Our target is a FeoA-like domain-containing ferrous iron transporter protein from Rhodospirillaceae: MTHLSPQTSQGQTAPVTVRALPLGEAREGDVVRVITFRGGGRAVEELLAAGLTPGRVCSVAGMGPGGAVLVDFEGRRLAIGGNVARDIWVRLVGA

Our starting binder is a 121-residue nanobody: QVQLQESGGGLVQAGGSLRLSCAASGRTERIPNMGWFRQAPGKEREFVAAIIVRTGGPNYADSVKGRFTISRDNAKNTVYLQMNSLKPEDTAVYYCAAFVWIPLGYVDIYWGQGTQVTVSS

Predicted complex (target, then binder):
């Protein structure tokens, strides 16, 4: 969460600008932080309930058929379909 | 630039309710995703709820689901968080956030100044 916190030096709240990409464009072995979601629906609701929320750090454990992505976080492993993975916007940790 | 102003925080007893508001001003026509985060003393800022303009669906952290309701009035560029059945662990500064996609793979994250919510037993 601290990487999303605002920083201002001019008395006005400036945005925090981050370089982000769709989760489906990440590579196996990447460590990413969830920034936001571009779409909604039941699949996103289930991911949020499972703890894949904005600010969460996870690792990409693998890529599957149809652009599916396998992610690890907090001792859990979730499979995310390719159509949903393109709506999850993340930044690379350490980049 | 987008400016966000939270209001509606305060002191309330456990089991009570509060309604937070977040008014957006400036270049508000390009804000597809707005939401709420909270930060308790000594803890990291955590996600609470978000609403995505394009799809309209509300989304919640598991800890608040069923108790909090997020809504958006696009005509007023305002997002609301109705907080019911409040617990002492909901005590935090609540921050509004807006996410704006920028060309070439960037996202701007705008934050409000925060509004204090204190839930006493």
């Amino acid at each position: 969460m601290t990487h999303l916190s605002p920083q201002t030096s001019q008395g006005q709240t400036a945005p925090v600008t981050v370089r982000a990409l769709p989760l489906g464009e990440a590579r196996e072995g990447d460590v990413v932080r969830v920034i936001t979601f571009r779409g909604g629906g039941r699949a996103v609701e289930e991911l949020l309930a499972a703890g894949l929320t904005p600010g969460r750090v996870c690792s990409v454990a693998g890529m599957g058929p149809g652009g599916a992505v396998l992610v690890d976080f907090e001792g859990r492993r979730l499979a995310i379909g390719g159509n949903v993975a393109r709506d999850i916007w993340v930044r690379l940790v350490g980049a | 630039q987008v400016q966000l102003q939270e209001s509606g925080g305060g002191l309330v007893q456990a089991g009570g309710s509060l309604r937070l508001s977040c008014a957006a001003s400036g270049r508000t026509e390009r804000i597809p995703n707005m939401g709420w985060f909270r930060q308790a003393p000594g803890k990291e800022r955590e996600f609470v709820a978000a609403i995505i303009v394009r799809t309209g669906g509300p989304n919640y952290a598991d800890s608040v689901k069923g108790r909090f309701t997020i809504s958006r009035d696009n005509a007023k560029n305002t997002v609301y968080l109705q907080m019911n059945s409040l617990k002492p662990e909901d005590t935090a500064v609540y921050y509004c956030a807006a996410f704006v996609w920028i060309p070439l793979g960037y996202v701007d994250i705008y934050w409000g100044q925060g509004t204090q919510v204190t839930v006493s037993s």

At the site, the binder's CDR3 pairs backbone to backbone with target Val16, Val18 and Ala20, and lays side chains over target Ile35 to Arg38 and Trp89. CDR2 reaches the target's Gly39 loop and helical Leu48, while the framework meets target Pro54 and the N-terminal tail.

Numbering runs sequentially along each chain, not by an antibody scheme. Nothing here is measured: structures and binding outcomes alike are a model's predictions. Each mutant is made from, and compared with, the best design so far, the incumbent.

## Mutant 1: CDR3 position 104

How does predicted affinity change with p.Leu104Met?

Result: It holds steady. The leucine's backbone hydrogen-bonds to target Arg19, whereas methionine finds no lasting contact. That bond seems dispensable, and the incumbent stays.

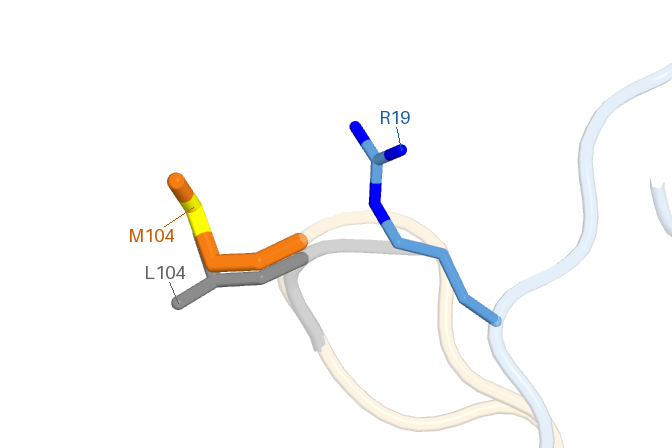
The p.Leu104Met swap, with the old side chain gray, the new one orange and target Arg19 blue. Each close-up shows one of several predicted models, with close polar atoms joined by dashes; the text follows the consensus of the predictions, so the two can differ.

## Mutant 2: CDR3 position 109

What happens to binding if we go with p.Ile109Leu?

Result: Predicted binding gets weaker. The backbone bond to target Val16 survives, but packing against target Val18 goes, along with some distant contacts. Isoleucine branches closer to the backbone, which probably suits this strand, so we keep it.

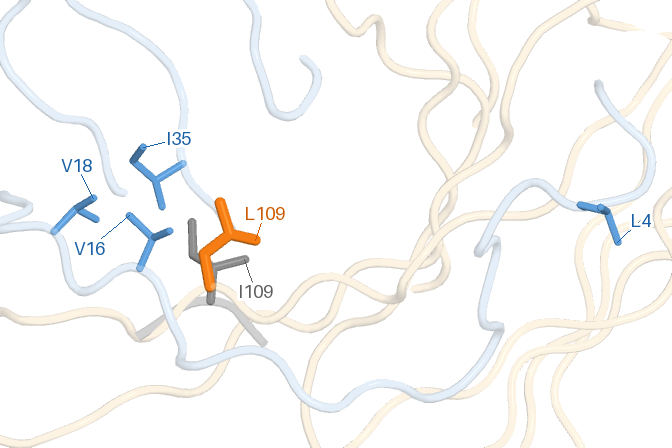
The p.Ile109Leu swap among target Leu4, Val16, Val18 and Ile35.

## Mutant 3: CDR3 position 101

What is the predicted effect of p.Trp101Gln on binding?

Result: Negative. Tryptophan spreads across target Thr36, Phe37, Arg38 and Trp89, while glutamine only grazes the last two. A small polar amide apparently cannot replace that broad ring, and tryptophan stays.

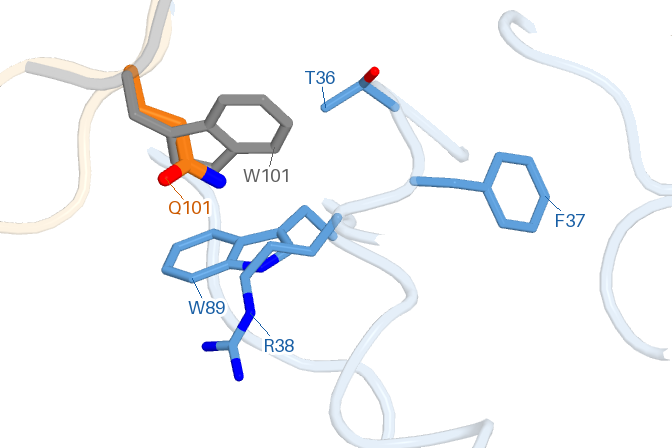
The p.Trp101Gln swap against target Thr36, Phe37, Arg38 and Trp89.

## Mutant 4: CDR3 position 106

If we make p.Tyr106Thr, does binding suffer?

Result: Yes, it is predicted to. Tyrosine rests against target Thr17 and Arg19, but threonine merely brushes target Thr17 and Val18. It is probably too short to cover the arginine, so we retain tyrosine.

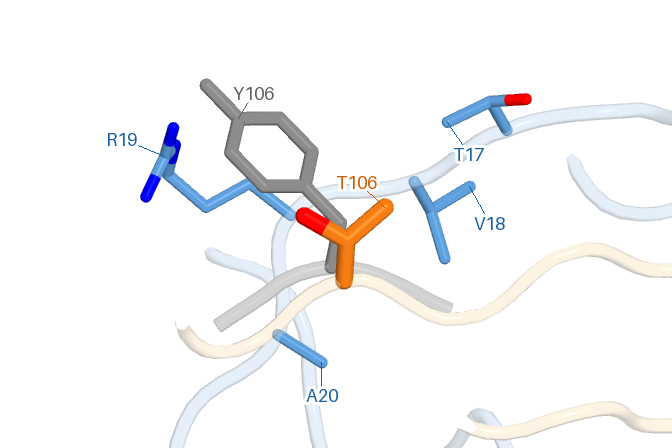
The p.Tyr106Thr swap beside target Thr17 to Ala20.

## Mutant 5: CDR3 position 106

Can you tell me whether binding gets worse or better with p.Tyr106Trp?

Result: Worse, by prediction. Tryptophan keeps tyrosine's partners and adds target Val18, while binder Glu44 loses target Thr2. These contacts do not clearly explain the decline. Tyrosine stays, having beaten both a smaller and a larger residue.

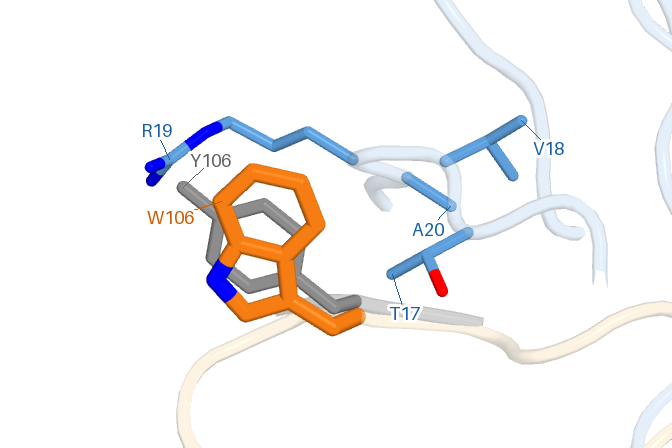
The p.Tyr106Trp swap beside target Thr17 to Ala20.

## Mutant 6: CDR3 position 107

How would you describe the change in predicted affinity from p.Val107Ile?

Result: It rises. Isoleucine preserves valine's backbone bond to target Val18 and its contact with target Ile35, and also reaches target Ala20 and Trp89. The extra carbon plausibly fills hydrophobic space. Binder Thr55 loses its packing against target Gly39, as in several earlier mutants, so that contact seems a poor guide to outcome. This mutant becomes the incumbent.

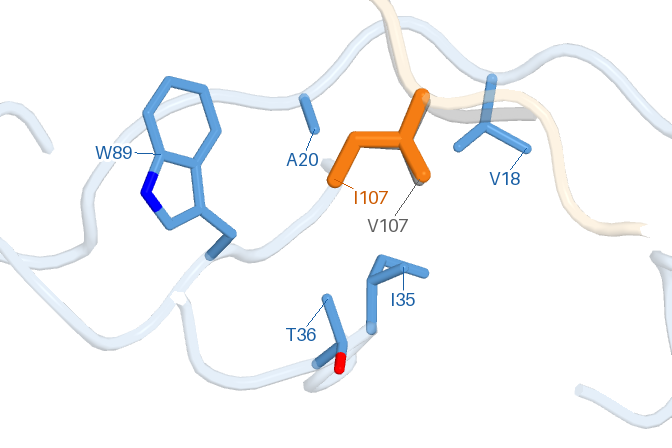
The p.Val107Ile swap among target Val18, Ala20, Ile35 and Trp89.

## Mutant 7: CDR2 position 54

What happens to binding with p.Arg54Gln?

Result: Very little, the model predicts. In the incumbent, arginine hydrogen-bonds to the backbone of target Arg38, while glutamine has no stable partner. Perhaps removing a positive charge near another offsets the lost bond. We keep arginine.

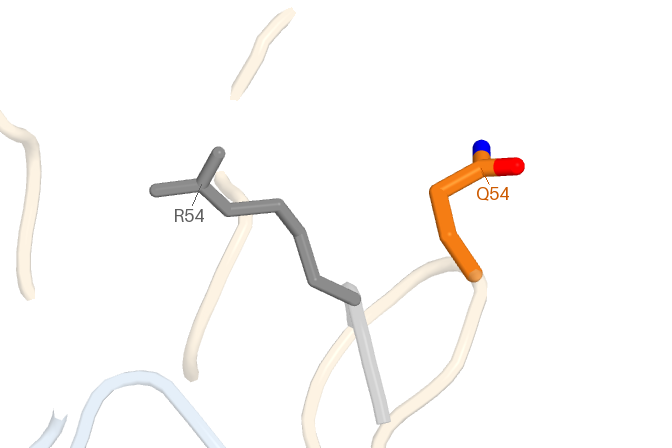
The p.Arg54Gln swap, with the old binder overlaid on the new pose and no target residue near enough to draw.

## Mutant 8: CDR2 position 59

What is the expected effect of p.Asn59Gly on binding?

Result: Neutral. Asparagine lies against target Leu48, which glycine hardly reaches. New contacts may compensate: binder Ile52 meets target Gly40, and binder Lys65 hydrogen-bonds to the backbone of target Ala49. The incumbent stands.

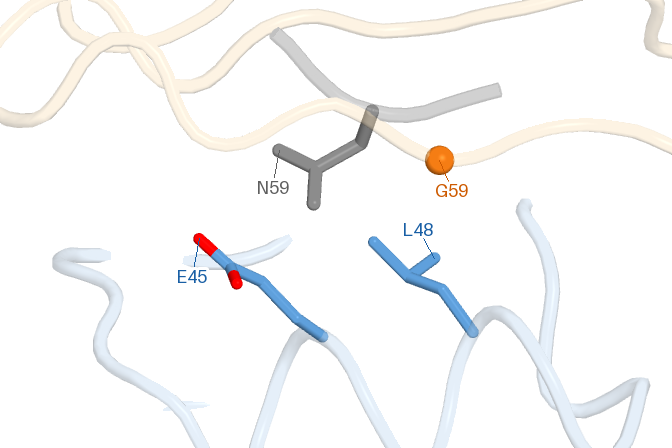
The p.Asn59Gly swap near target Glu45 and Leu48.

## Mutant 9: CDR3 position 108

Would binding suffer under p.Asp108Gln?

Result: No, it is predicted to hold steady. Aspartate touches target Pro15 and hydrogen-bonds to target Thr17, whereas glutamine simply leans on that threonine. Neither the charge nor the bond appears essential, but with no gain, aspartate stays.

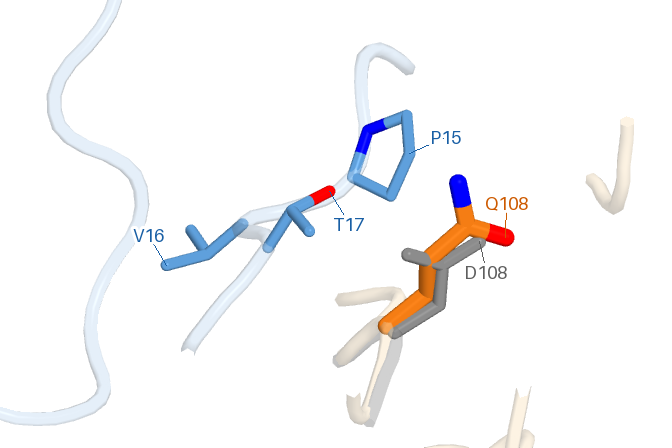
The p.Asp108Gln swap alongside target Pro15, Val16 and Thr17.

## Mutant 10: CDR3 position 110

Does binding get worse or better with p.Tyr110Val?

Result: Worse, according to the model. Tyrosine sits against target Pro15, and valine holds no consistent contact. Aromatic faces pair well with proline rings, so losing this pairing is the likely cost. Binder Ile109 picks up target Ile35 without rescuing the mutant, and tyrosine remains.

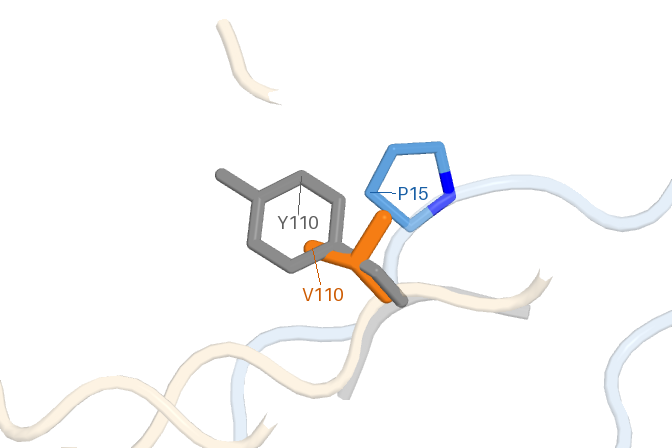
The p.Tyr110Val swap next to target Pro15.

## Mutant 11: CDR3 position 105

How does predicted affinity respond to p.Gly105Asp?

Result: It stays level. Both residues make the same backbone hydrogen bond with target Ala20. The main chain seems to do the work here, leaving room for a side chain that adds little. We keep glycine.

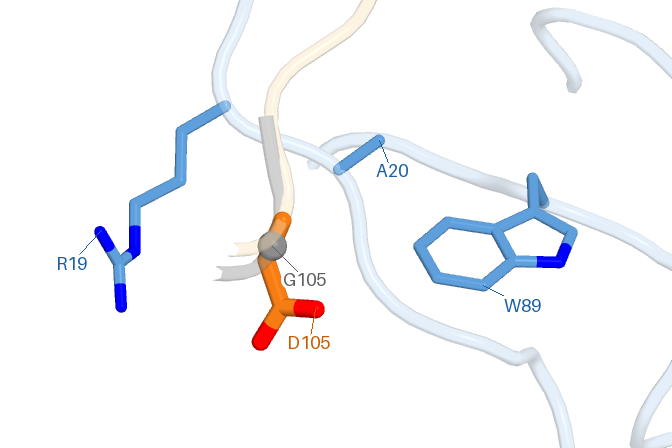
The p.Gly105Asp swap near target Arg19, Ala20 and Trp89.

## Mutant 12: CDR3 position 104

What happens to binding if we take p.Leu104Gly?

Result: Predicted binding improves. By now leucine only skims target Arg19, and glycine does the same. Elsewhere, binder Phe37 trades target Met1 for Leu4. The local contacts do not explain the gain, though glycine's backbone freedom might ease the loop in a way leucine and methionine cannot. We carry this swap forward.

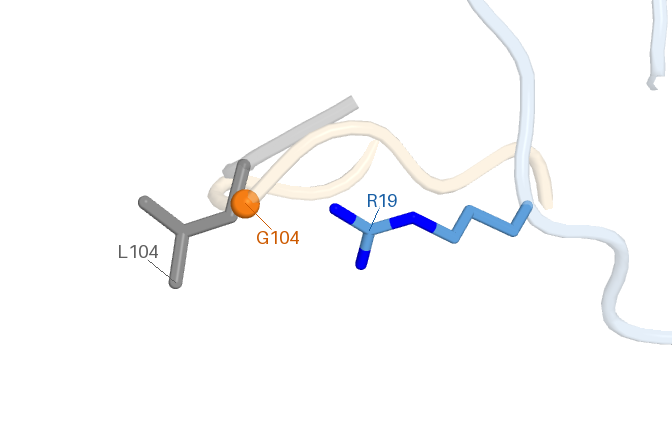
The p.Leu104Gly swap beside target Arg19.

## Mutant 13: CDR2 position 55

What is the computed effect of p.Thr55Ser on binding?

Result: Neutral. Both residues make only glancing contact with the target loop around Gly39 and Gly40, so threonine's methyl group probably contributes little. The incumbent is unchanged.

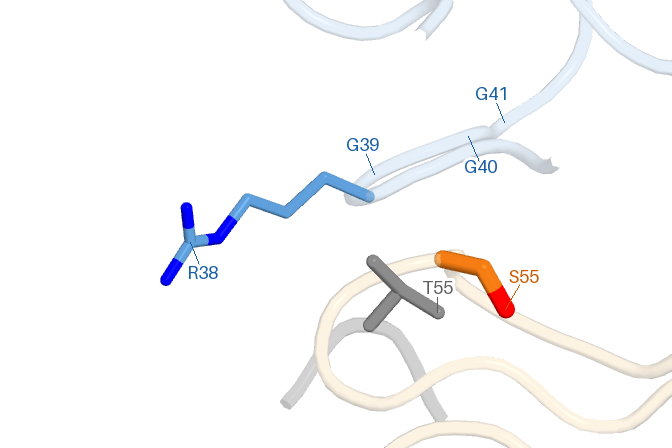
The p.Thr55Ser swap by target Arg38 to Gly41.

## Mutant 14: CDR2 position 59

If we make p.Asn59Leu, does binding suffer?

Result: No, it is predicted to improve. Where asparagine meets only target Leu48, leucine also engages target Phe37 and Val44. This nonpolar patch plausibly prefers a hydrocarbon to an amide or to glycine's empty space. Binder Ile52 also gains target Phe37, and binder Arg54 forms a salt bridge with target Asp87. We have a new incumbent.

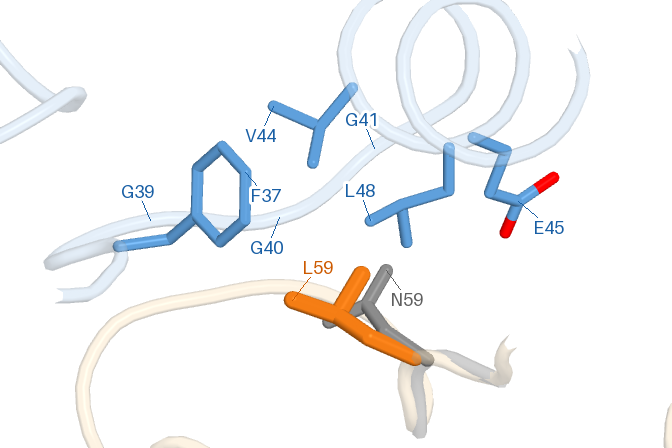
The p.Asn59Leu swap facing target Phe37, Val44, Glu45 and Leu48.

## Mutant 15: CDR3 position 110

Can you say whether binding gets worse or better with p.Tyr110Pro?

Result: Far worse, by prediction. Tyrosine covers target Pro15, but the proline mutant cannot be placed reliably on the target, so we have no new contacts to read. Proline removes the aromatic ring and constrains the backbone, which may upset the adjacent strand pairing. Tyrosine stays.

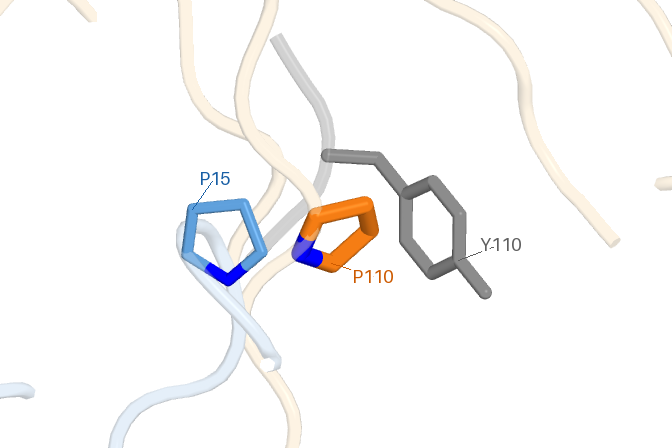
The p.Tyr110Pro swap with target Pro15.

## Mutant 16: CDR2 position 54

What change in predicted affinity follows p.Arg54Lys?

Result: Essentially none. Lysine preserves the salt bridge to target Asp87 and also lies along target Arg38 and Gly39. Either positive side chain seems to serve, and we retain arginine.

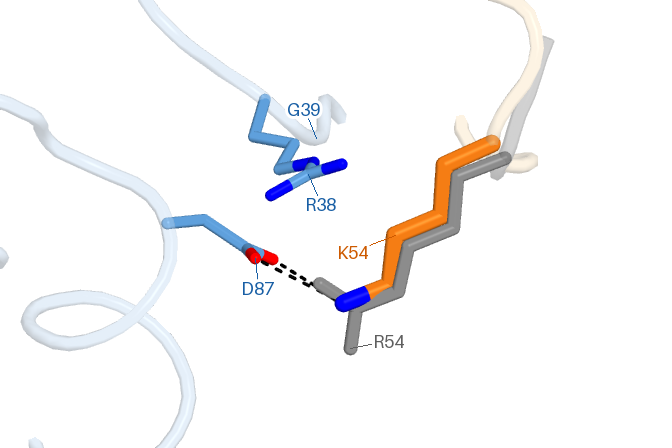
The p.Arg54Lys swap near target Arg38, Gly39 and Asp87.

## Mutant 17: CDR1 position 33

What becomes of binding with p.Asn33Ile?

Result: It is predicted to stay roughly unchanged. Asparagine hydrogen-bonds to target Thr36 and the backbone of target Phe37, while isoleucine scarcely meets either. Binder Ile52 also loses packing, and binder Arg54 its salt bridge. The contacts do not explain why this costs so little. Asparagine stays.

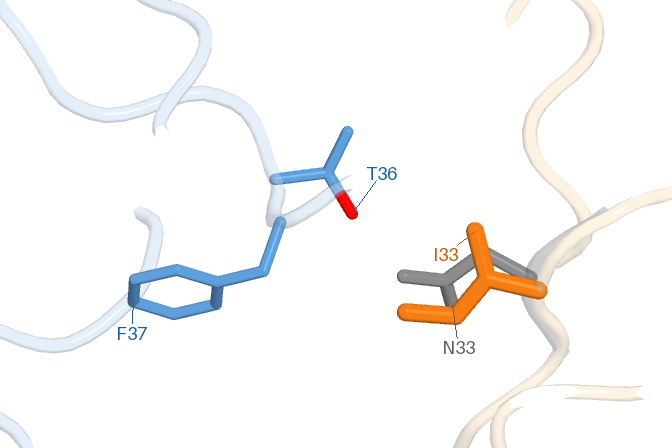
The p.Asn33Ile swap beside target Thr36 and Phe37.

## Mutant 18: CDR2 position 59

What is the modelled effect of p.Leu59Phe on binding?

Result: Negative. Phenylalanine keeps target Val44 and Leu48 but exchanges target Phe37 for charged Glu45. Binder Arg54 loses its salt bridge, and binder Phe37 loses target Leu4. The ring may be too bulky to settle where leucine does, so the incumbent holds.

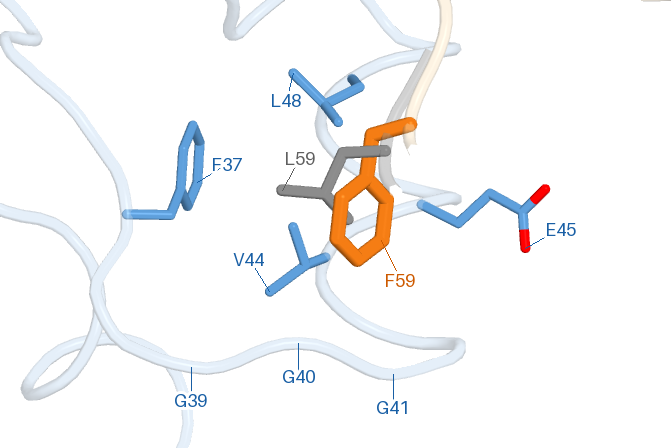
The p.Leu59Phe swap facing target Phe37, Val44, Glu45 and Leu48.

## What does this target want?

The best design carries p.Asn59Leu/p.Leu104Gly/p.Val107Ile and is predicted to bind far better than the start, with a confidently modelled interface: QVQLQESGGGLVQAGGSLRLSCAASGRTERIPNMGWFRQAPGKEREFVAAIIVRTGGPLYADSVKGRFTISRDNAKNTVYLQMNSLKPEDTAVYYCAAFVWIPGGYIDIYWGQGTQVTVSS

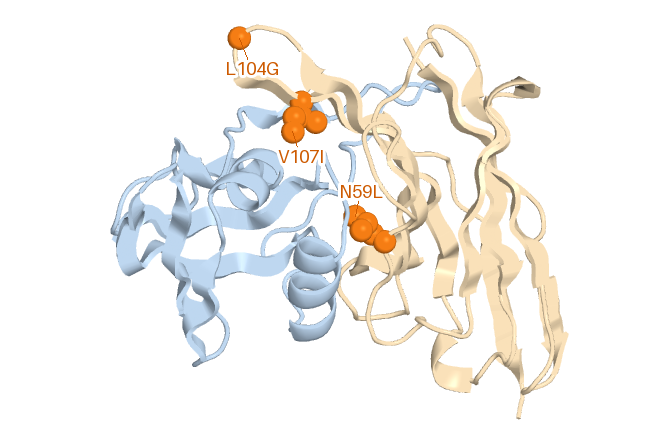
The final complex, with the target pale blue, the binder pale orange and p.Asn59Leu/p.Leu104Gly/p.Val107Ile as orange spheres.

The predictions favor a CDR3 whose backbone at 105, 107 and 109 pairs with the target from Ala20 to Val16. They prefer isoleucine at binder 107, reaching target Ile35 and Trp89, and at 109, against target Val18. Around these they favor aromatic rings: binder Trp101 over target Thr36 to Arg38 and Trp89, binder Tyr106 along target Arg19, and binder Tyr110 on target Pro15. Glycine does best of the residues tried at binder 104, for uncertain reasons. In CDR2, a medium-sized aliphatic residue, Leu59, suits the target's Phe37, Val44 and Leu48 patch.

The swaps tried at binder 33, 54, 55, 105 and 108 leave predicted binding about the same, which suggests that well-fitted packing matters more here than side-chain hydrogen bonds or charge. The predictions argue against shrinking the binder's aromatics at 101, 106 and 110, moving the branch at 109, adding bulk with tryptophan at 106 or phenylalanine at 59, and above all placing proline at 110.